# Reading an interface: a small helical binder meets a DUF1795 domain

The target is a DUF1795 domain-containing protein from Polyangiaceae, and the sequence shown may be just one domain of it. The binder is a minibinder of 70 residues: two helices, with short loops at its ends. Every complex here is a computed model, and every outcome is a score read from such models, not a laboratory measurement.

Target sequence: MMRLNLDGYSLDLPPDWSGLEDVTYSDPSTLPPVALAAEGGTGRLMVAEMLFDDDDDEQPGSEPAELEALARAWGKRRRLEPLELGTHKRPDGVVATATYLVRGCFVQVWFLSNGDRVVQASYVCPWDERDDEEADREAIVRSLRWS

Starting design: MRFKKVSDEELEEKVREERKILAKISKKIKKLEEKGKRSEEEEKELKRLKEEKDARMVMFEQQHGVSLFD

Structure prediction before any mutation:
Amino acid sequence: MMRLNLDGYSLDLPPDWSGLEDVTYSDPSTLPPVALAAEGGTGRLMVAEMLFDDDDDEQPGSEPAELEALARAWGKRRRLEPLELGTHKRPDGVVATATYLVRGCFVQVWFLSNGDRVVQASYVCPWDERDDEEADREAIVRSLRWS
Amino acid sequence: MRFKKVSDEELEEKVREERKILAKISKKIKKLEEKGKRSEEEEKELKRLKEEKDARMVMFEQQHGVSLFD
Repeated sequence: MMRLNLDGYSLDLPPDWSGLEDVTYSDPSTLPPVALAAEGGTGRLMVAEMLFDDDDDEQPGSEPAELEALARAWGKRRRLEPLELGTHKRPDGVVATATYLVRGCFVQVWFLSNGDRVVQASYVCPWDERDDEEADREAIVRSLRWS
Repeated sequence: MRFKKVSDEELEEKVREERKILAKISKKIKKLEEKGKRSEEEEKELKRLKEEKDARMVMFEQQHGVSLFD
């Protein structure tokens, strides 16, 4: 395991996972993301802290239902219903996760909150390969620690 | 690990480039689909091309918050 330190949180990466180089972004709803992939793998995990509009009171707290709403909204903006949806509590916060079928791809999203900040993670791979890296992506997201 | 935020002009160029790549993949898919019979190897390539196209679109659209095709 290698510990990846980011601004305000960290992740543990399995040995064959690393950050991708030369990835660009333009999504204004998050701070700059990190993109992670396994050598020889077919999926990509992106992790970014979300930004909320100062004019809105939509920033979620630590309640599971608030994070579930974010996971559903992810799909609603894309005109999709979640295939699976769940929430659970962590010692330091709450997580919501959902899975979607997007143009033949498996997409899983997570929203992790410590009551103050929210991190979004998303994993994309071809649908038929969705089980190949499941243990790895779950372990990476589970390893998130707020600092 | 380095991430670059791109300007609106750079984004437009990246969208144009990605559309060209996707169009080339689509042309290869169309050629294979128009065949009356395909070998096992050609069926595997057709599946791979469709998966490549879909994955490129989804990843690009997530990275940039855009739609490449409506």

How does the starting design sit on its target? The prediction does not settle on an answer. It gives no trustworthy placement, so no contact can be assigned to any binder residue. What we can read is the binder's own chemistry: a loop beginning Met1, Arg2, Phe3, then two helices rich in Lys and Glu, the second carrying a few hydrophobic residues near its end. Numbers run sequentially along each chain. Each trial below changes one or two binder residues in the best design so far.

## 1. R2N/Q62Y

What happens if the first loop loses a positive charge while the second helix gains an aromatic ring? The two changes are Arg2 to Asn and Gln62 to Tyr. Neither old residue has a dependable contact, because the starting design has no dependable pose.

The pair is inferior by the score, and the starting design remains the best so far. Asn2 and Tyr62 have no reliable placement either, so the contacts cannot explain the drop or divide the blame.

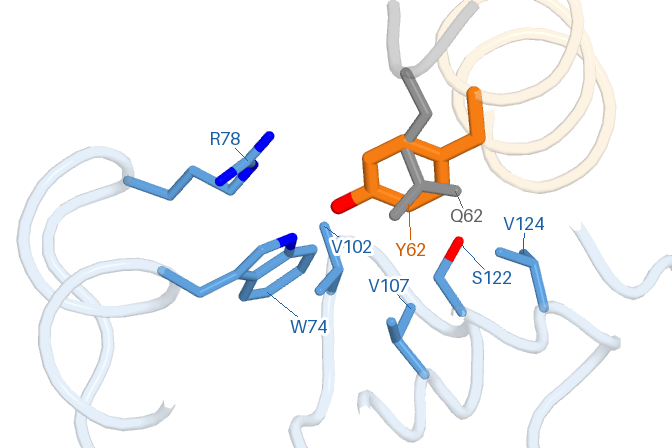
Close-up of Q62Y, with the old side chain in gray, the new one in orange and target residues including Trp74, Arg78, Ser122 and Val124 in blue. Dashes in these pictures mark polar contacts in a single prediction; the text goes by what most predictions agree on, which may be fewer bonds.

## 2. F3S

Does the first loop do better with a large aromatic side chain or a small polar one? Here Phe3 becomes Ser, again from a design whose contacts cannot be read.

By the score, the Ser version is superior, and it becomes the best design so far. The model now has a readable interface. Ser3 rests against the target's Val23, Tyr25 and Pro33, its side chain hydrogen-bonds to the backbone of Pro33, and the two backbones also bond to each other there. A likely reason is that Ser removes a bulky ring from a spot that does not suit one.

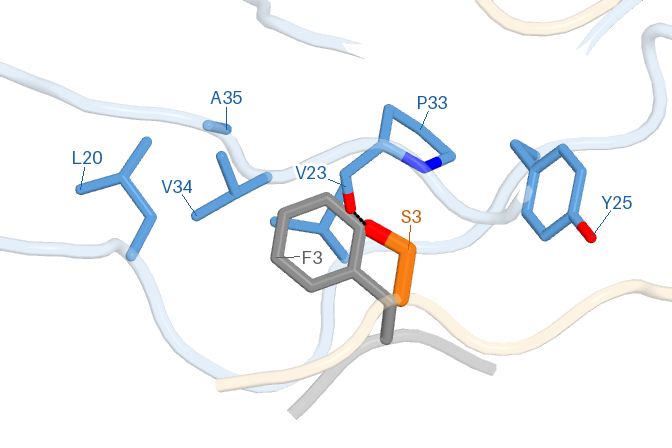
Close-up of F3S, with the target's Val23, Tyr25 and Pro33 among the residues drawn.

## 3. S3D/V58A

Can the loop take a negative charge while the second helix gives up some bulk? Ser3, with its contacts to Val23, Tyr25 and Pro33, becomes Asp. Val58, which lies in the second helix against the target's Val102, Arg103, Cys105 and Val124, becomes Ala.

This pair is far inferior by the score, so the best design so far stands. The confident placement disappears, leaving no contacts to read for Asp3 or Ala58. Ala offers less hydrophobic surface than Val, which may contribute, but the trial cannot separate the two changes.

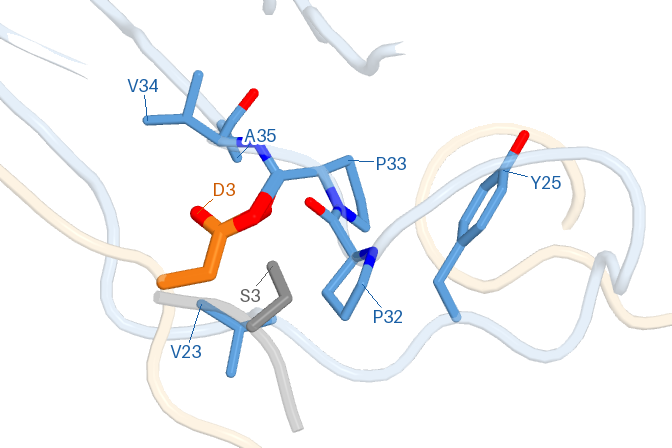
Close-up of S3D, with the target's Val23, Tyr25 and Pro33 among the residues drawn.

## 4. V58F

If Val58 sits among hydrophobic neighbors, would a larger hydrophobic residue serve better? Val58 becomes Phe, alone this time, at the same meeting point with Val102, Arg103, Cys105 and Val124.

The answer is a large drop: the Phe version is far inferior by the score and is not carried forward. Its predicted pose is no longer trustworthy. The likely reason is size, since Phe is much bulkier than Val and this part of the interface may have no room for it.

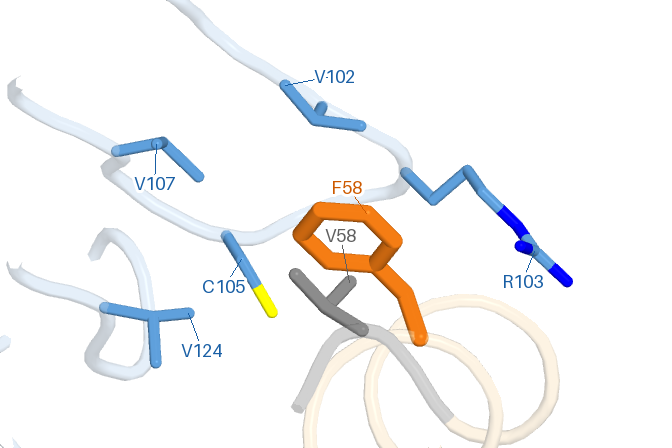
Close-up of V58F, with the target's Val102, Arg103, Cys105 and Val124 among the residues drawn.

## 5. S3Y/Q62E

What if the loop regains a ring, now one with a hydroxyl, while the second helix gains a negative charge? Ser3, bonded to Pro33, becomes Tyr. Gln62, which hydrogen-bonds to the target's Ser122, becomes Glu.

The double change is inferior by the score, and the best design so far is kept. The binder shifts on the target. Tyr3 finds no lasting contact, and the neighboring Met1 loses its places against Leu4, Gly19 and Val34. Glu62, by contrast, is well occupied: it touches Met46, Trp74, Ser122 and Val124, hydrogen-bonds to Trp74 and Ser122, and forms a salt bridge with Arg78. The losses therefore gather around the loop, where Tyr's bulk may be the difficulty, though the pair alone does not prove it.

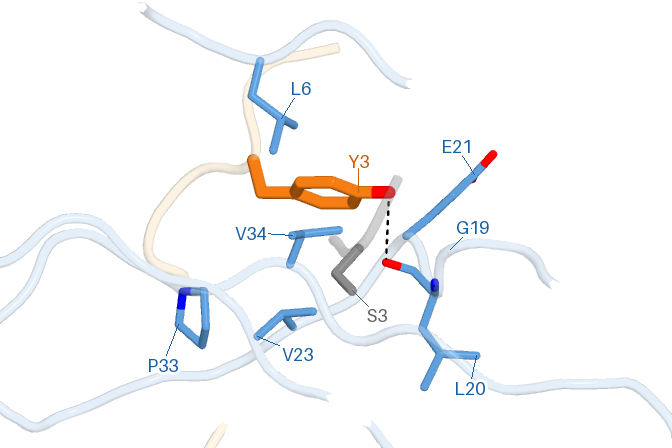
Close-up of S3Y, the old binder laid onto the new pose, with the target's Gly19, Val23, Pro33 and Val34 among the residues drawn.

## 6. Q62E

What does Glu62 do on its own? Ser3 stays in place, and only Gln62, with its hydrogen bond to Ser122, is replaced.

By the score the two versions are about equal, so the best design so far keeps Gln62. Glu62 lies against Trp74 and Ser122, hydrogen-bonds to Gln120 and Ser122, and forms a salt bridge with Arg78. Elsewhere Met59 gains contact with Gly43, while His64 loses its packing against Ser26. The opposite charges of Glu and Arg suit each other, but the gain is perhaps offset by such small losses. The near-tie also suggests that Tyr3 accounts for most of the previous trial's drop.

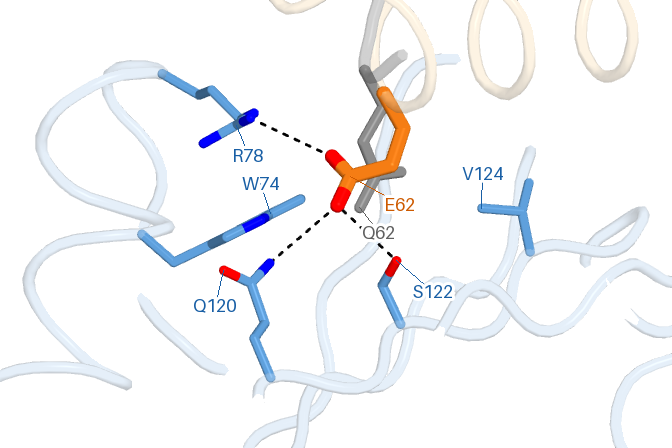
Close-up of Q62E, with the target's Trp74, Arg78, Gln120 and Ser122 among the residues drawn.

## 7. M57W/H64L

How much hydrophobic character can the second helix take on? Met57, which rests on the target's Arg103, becomes Trp. His64, which touches Thr24, Tyr25 and Ser26 and hydrogen-bonds to Ser26, becomes Leu.

Far inferior by the score, the pair leaves the best design so far untouched, and no reliable pose survives. Leu's side chain cannot hydrogen-bond as His does, a plausible part of the loss. Trp57 may matter as much; the two were not tried apart.

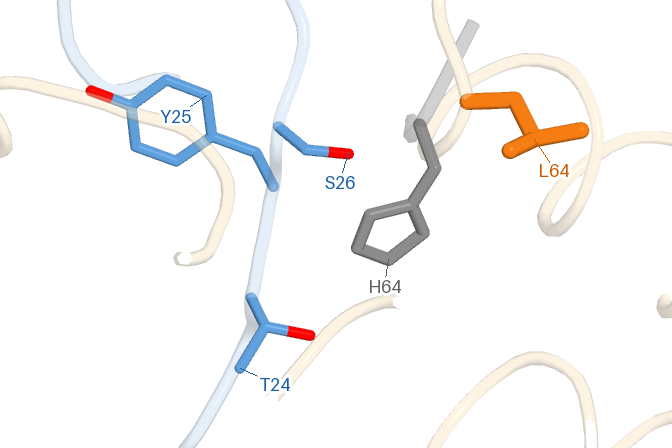
Close-up of H64L, the variant laid onto the earlier design's pose, with the target's Thr24, Tyr25 and Ser26 drawn.

## 8. D54E

Does the length of an acidic side chain matter if its charge stays the same? Asp54, in the second helix, lies against the target's Arg103. It becomes Glu, longer by one carbon.

The longer acid is inferior by the score, and Asp54 stays. Glu54 still lies against Arg103, so the listed contacts do not explain the drop. The only chemical difference is length, which hints that the shorter side chain fits better here.

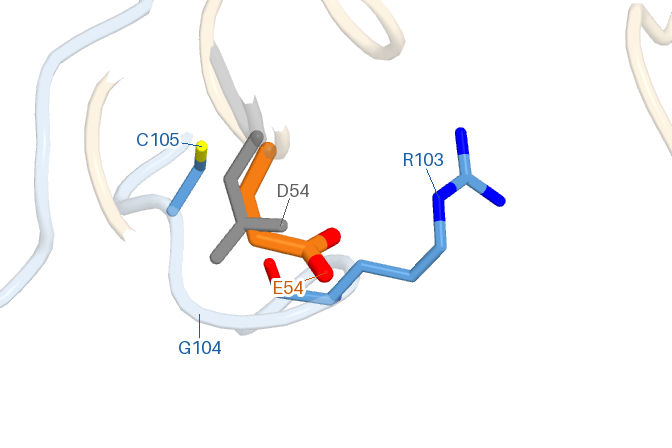
Close-up of D54E, with the target's Arg103, Gly104 and Cys105 drawn.

## 9. E61K

What if a charge is reversed? Glu61, also in the second helix, forms a salt bridge with the target's Arg103. It becomes Lys.

This single change is far inferior by the score, and the best design so far keeps its Glu. The confident pose is lost. The likely reason is plain: Lys and Arg are both positive, so an attraction gives way to repulsion.

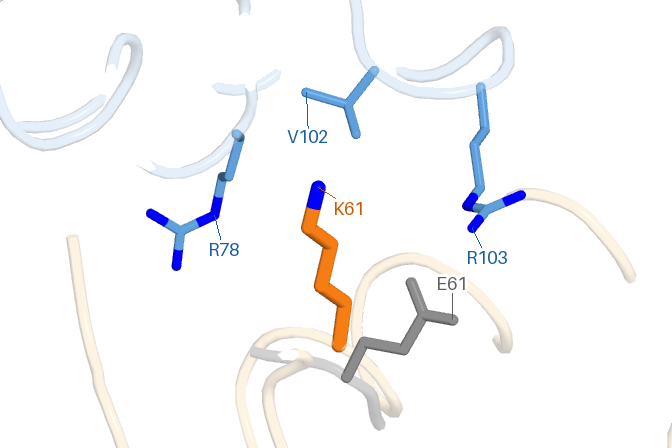
Close-up of E61K, the variant laid onto the earlier design's pose, with the target's Arg78, Val102 and Arg103 drawn.

## 10. K47R/Q63V

Which matters more here, a kept charge or a lost polar group? Lys47, only marginally in contact with the target's Asp128, becomes Arg. Gln63 becomes Val; the old Gln touches Met46, its side chain hydrogen-bonds to Arg44 and to the backbone of Thr24, and its backbone bonds with that of Ser26.

Together the changes are far inferior by the score, so neither is carried forward. No dependable contacts remain. Val's side chain cannot form the hydrogen bonds Gln makes, which probably hurts, whereas Lys to Arg preserves the positive charge. Still, the trial does not isolate either one.

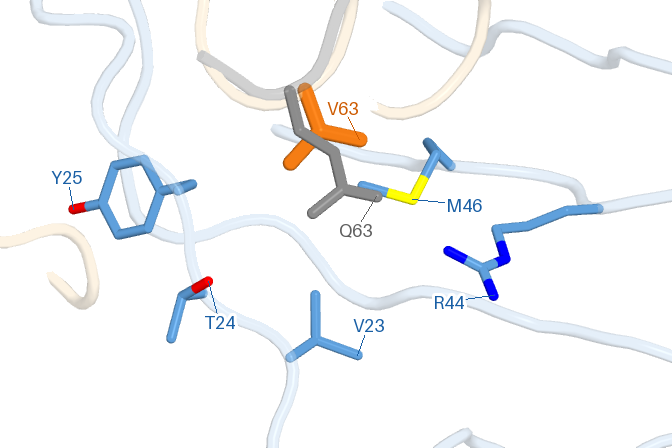
Close-up of Q63V, the variant laid onto the earlier design's pose, with the target's Thr24, Arg44 and Met46 among the residues drawn.

## 11. A55F

Is there space for a ring elsewhere on the second helix? Ala55 only just reaches the target's Cys105. It becomes Phe.

By the score, Phe55 is far superior, and it joins Ser3 in the best design so far. The new side chain lies against Val124 and Cys125, and Met59 gains contact with Met46. The likely reason is added hydrophobic contact where the small Ala left the surface little used.

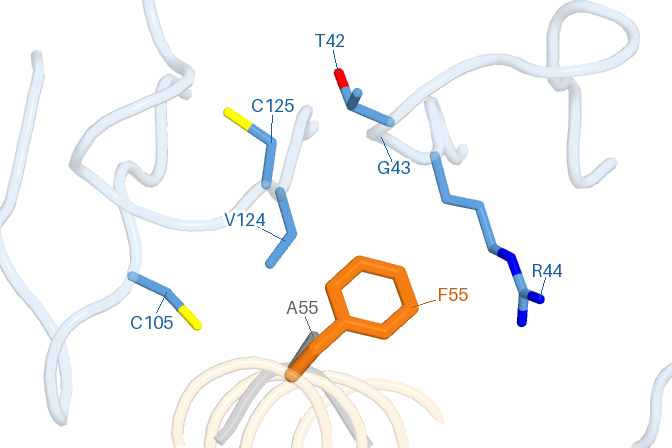
Close-up of A55F, with the target's Cys105, Val124 and Cys125 among the residues drawn.

## 12. E51L/H64N

Should an acid stay beside other acids? Glu51 touches the target's Pro126 but lies near Asp128 and Glu129, which share its negative charge. It becomes Leu. His64, with its contacts to Thr24, Tyr25 and Ser26, becomes Asn.

Removing the awkward charge does not rescue the pair, which is far inferior by the score; the best design so far holds. Leu51 has no lasting contact. Asn64 keeps hydrogen bonds to Ser26, from both side chain and backbone, but no longer packs there. Val6 gains contact with Ser26 and Lys14 a hydrogen bond to Thr24, while Lys47 loses a salt bridge with Asp128 and Gln63 its backbone pairing with Ser26. The lost opposite-charge pairing may contribute, but neither change can be blamed alone.

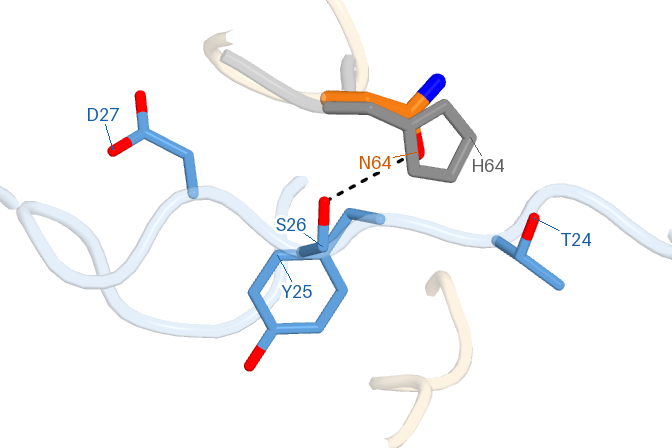
Close-up of H64N, with the target's Thr24, Tyr25, Ser26 and Asp27 drawn.

## 13. K14L/G65D

What do changes at the rim of the interface do? Lys14, in the first helix, rests on the target's Thr24 and becomes Leu. Gly65, in the loop after the second helix, has no lasting contact and becomes Asp.

The pair is superior by the score, and both changes enter the best design so far. Yet the contacts do not say why. Leu14 has only a slight hold on Thr24, and Asp65 rests against Asp27, another negative residue. The credit belongs to the pair, with the cause left open.

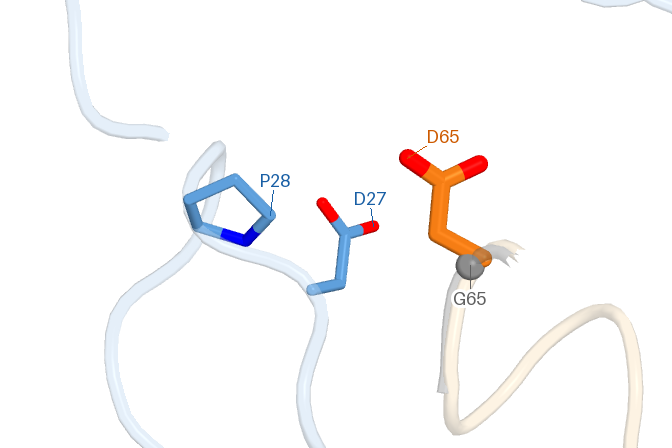
Close-up of G65D, with the target's Asp27 and Pro28 drawn.

## 14. E51W

Could a broad aromatic side chain use Pro126 better than an acid does? Glu51, against Pro126 and near Asp128 and Glu129, becomes Trp, with nothing else altered.

Trp51 is far inferior by the score, so Glu51 stays. This happens even though Trp touches both Pro126 and Glu129. The contacts at this position do not account for so large a drop; more contact is simply not the same as a better prediction.

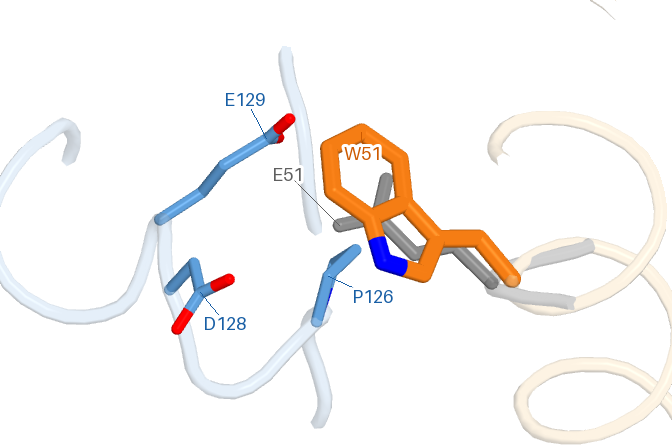
Close-up of E51W, with the target's Pro126, Asp128 and Glu129 drawn.

## 15. S3M

Can the first loop accept a hydrophobic side chain that has no ring? Ser3, with its hydrogen bonds to Pro33 and its contacts to Val23 and Tyr25, becomes Met.

The score barely distinguishes the two, and the best design so far keeps Ser. Met3 touches Val23, Thr24, Tyr25, Pro33 and Ala35 and keeps the backbone pairing with Pro33, but gives up the side-chain hydrogen bond. Arg2 also gains contact with Pro32, and Gln62 with Met46. Extra hydrophobic contact probably offsets the lost bond.

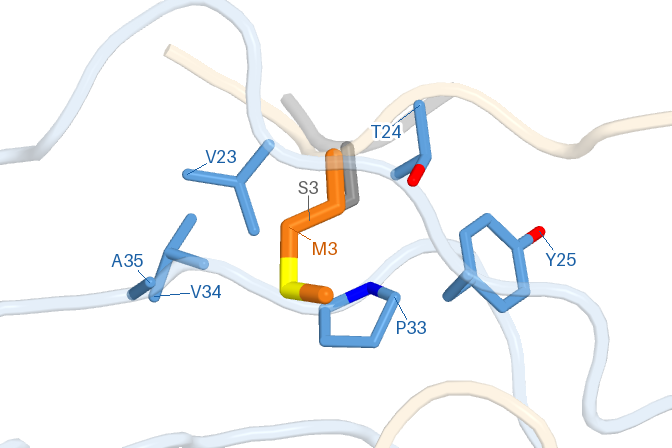
Close-up of S3M, with the target's Val23, Thr24, Tyr25, Pro33 and Ala35 among the residues drawn.

## 16. S3N/K47I

What if the loop stays polar but the second helix loses a charge? Ser3, bonded to Pro33, becomes Asn. Lys47, now in a salt bridge with the target's Asp128, becomes Ile.

The pair is inferior by the score and is set aside. Asn3 does well on paper: it hydrogen-bonds to the backbone of Val23 and Pro33 and still touches Val23, Tyr25 and Pro33. Ile47 has no lasting contact, and Gln63 loses its place against Met46. An uncharged Ile cannot pair with Asp128, a likely part of the loss, though Asn3 is not cleared.

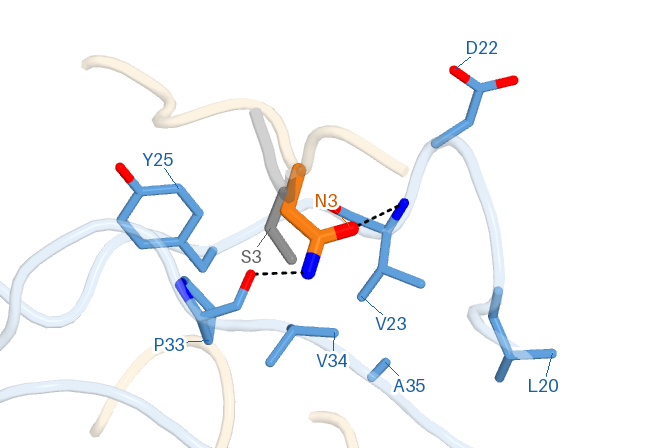
Close-up of S3N, with the target's Val23, Tyr25 and Pro33 among the residues drawn.

## The best design, and what this target wants

The overall best design carries F3S, A55F and K14L/G65D, and by the score it is far superior to the start, with a confident predicted interface.

Final design: MRSKKVSDEELEELVREERKILAKISKKIKKLEEKGKRSEEEEKELKRLKEEKDFRMVMFEQQHDVSLFD

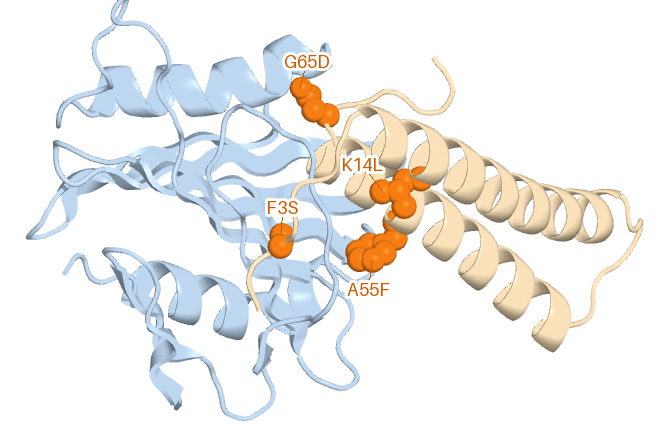
The whole final complex, with the target in pale blue, the binder in pale orange and the side chains that differ from the start as orange spheres.

What do the predictions favor against this target? In the first loop, position 3 meets Val23, Tyr25 and Pro33, and favors a side chain without a ring: Ser and Met score alike, while Phe is inferior and Tyr appears so. Asp and Asn also fell short, but only beside other changes. Met1 adds hydrophobic contact with Leu4, Gly19 and Val34.

The second helix carries most of the rest. Its hydrophobic center wants particular sizes: Phe at 55, against Val124 and Cys125, and Val at 58, where Phe is too much and Ala, tried only with S3D, is no help. Around Arg103 the predictions favor acids, Glu at 61 and the shorter Asp at 54, and a positive charge at 61 is to be avoided. Lys47 suits Asp128, though its replacements were never tested alone. At 62, Gln and Glu serve equally.

Near Thr24 and Ser26, Gln63 and His64 supply hydrogen bonds, and every replacement tried there fared worse, always in company. Glu51 is best kept, for reasons the contacts do not reveal. Leu14 and Asp65 are favored as a pair, without a clear cause. The broad lesson is to match charge and size to each spot, and not to assume that a bigger side chain, or a longer list of contacts, makes a better binder.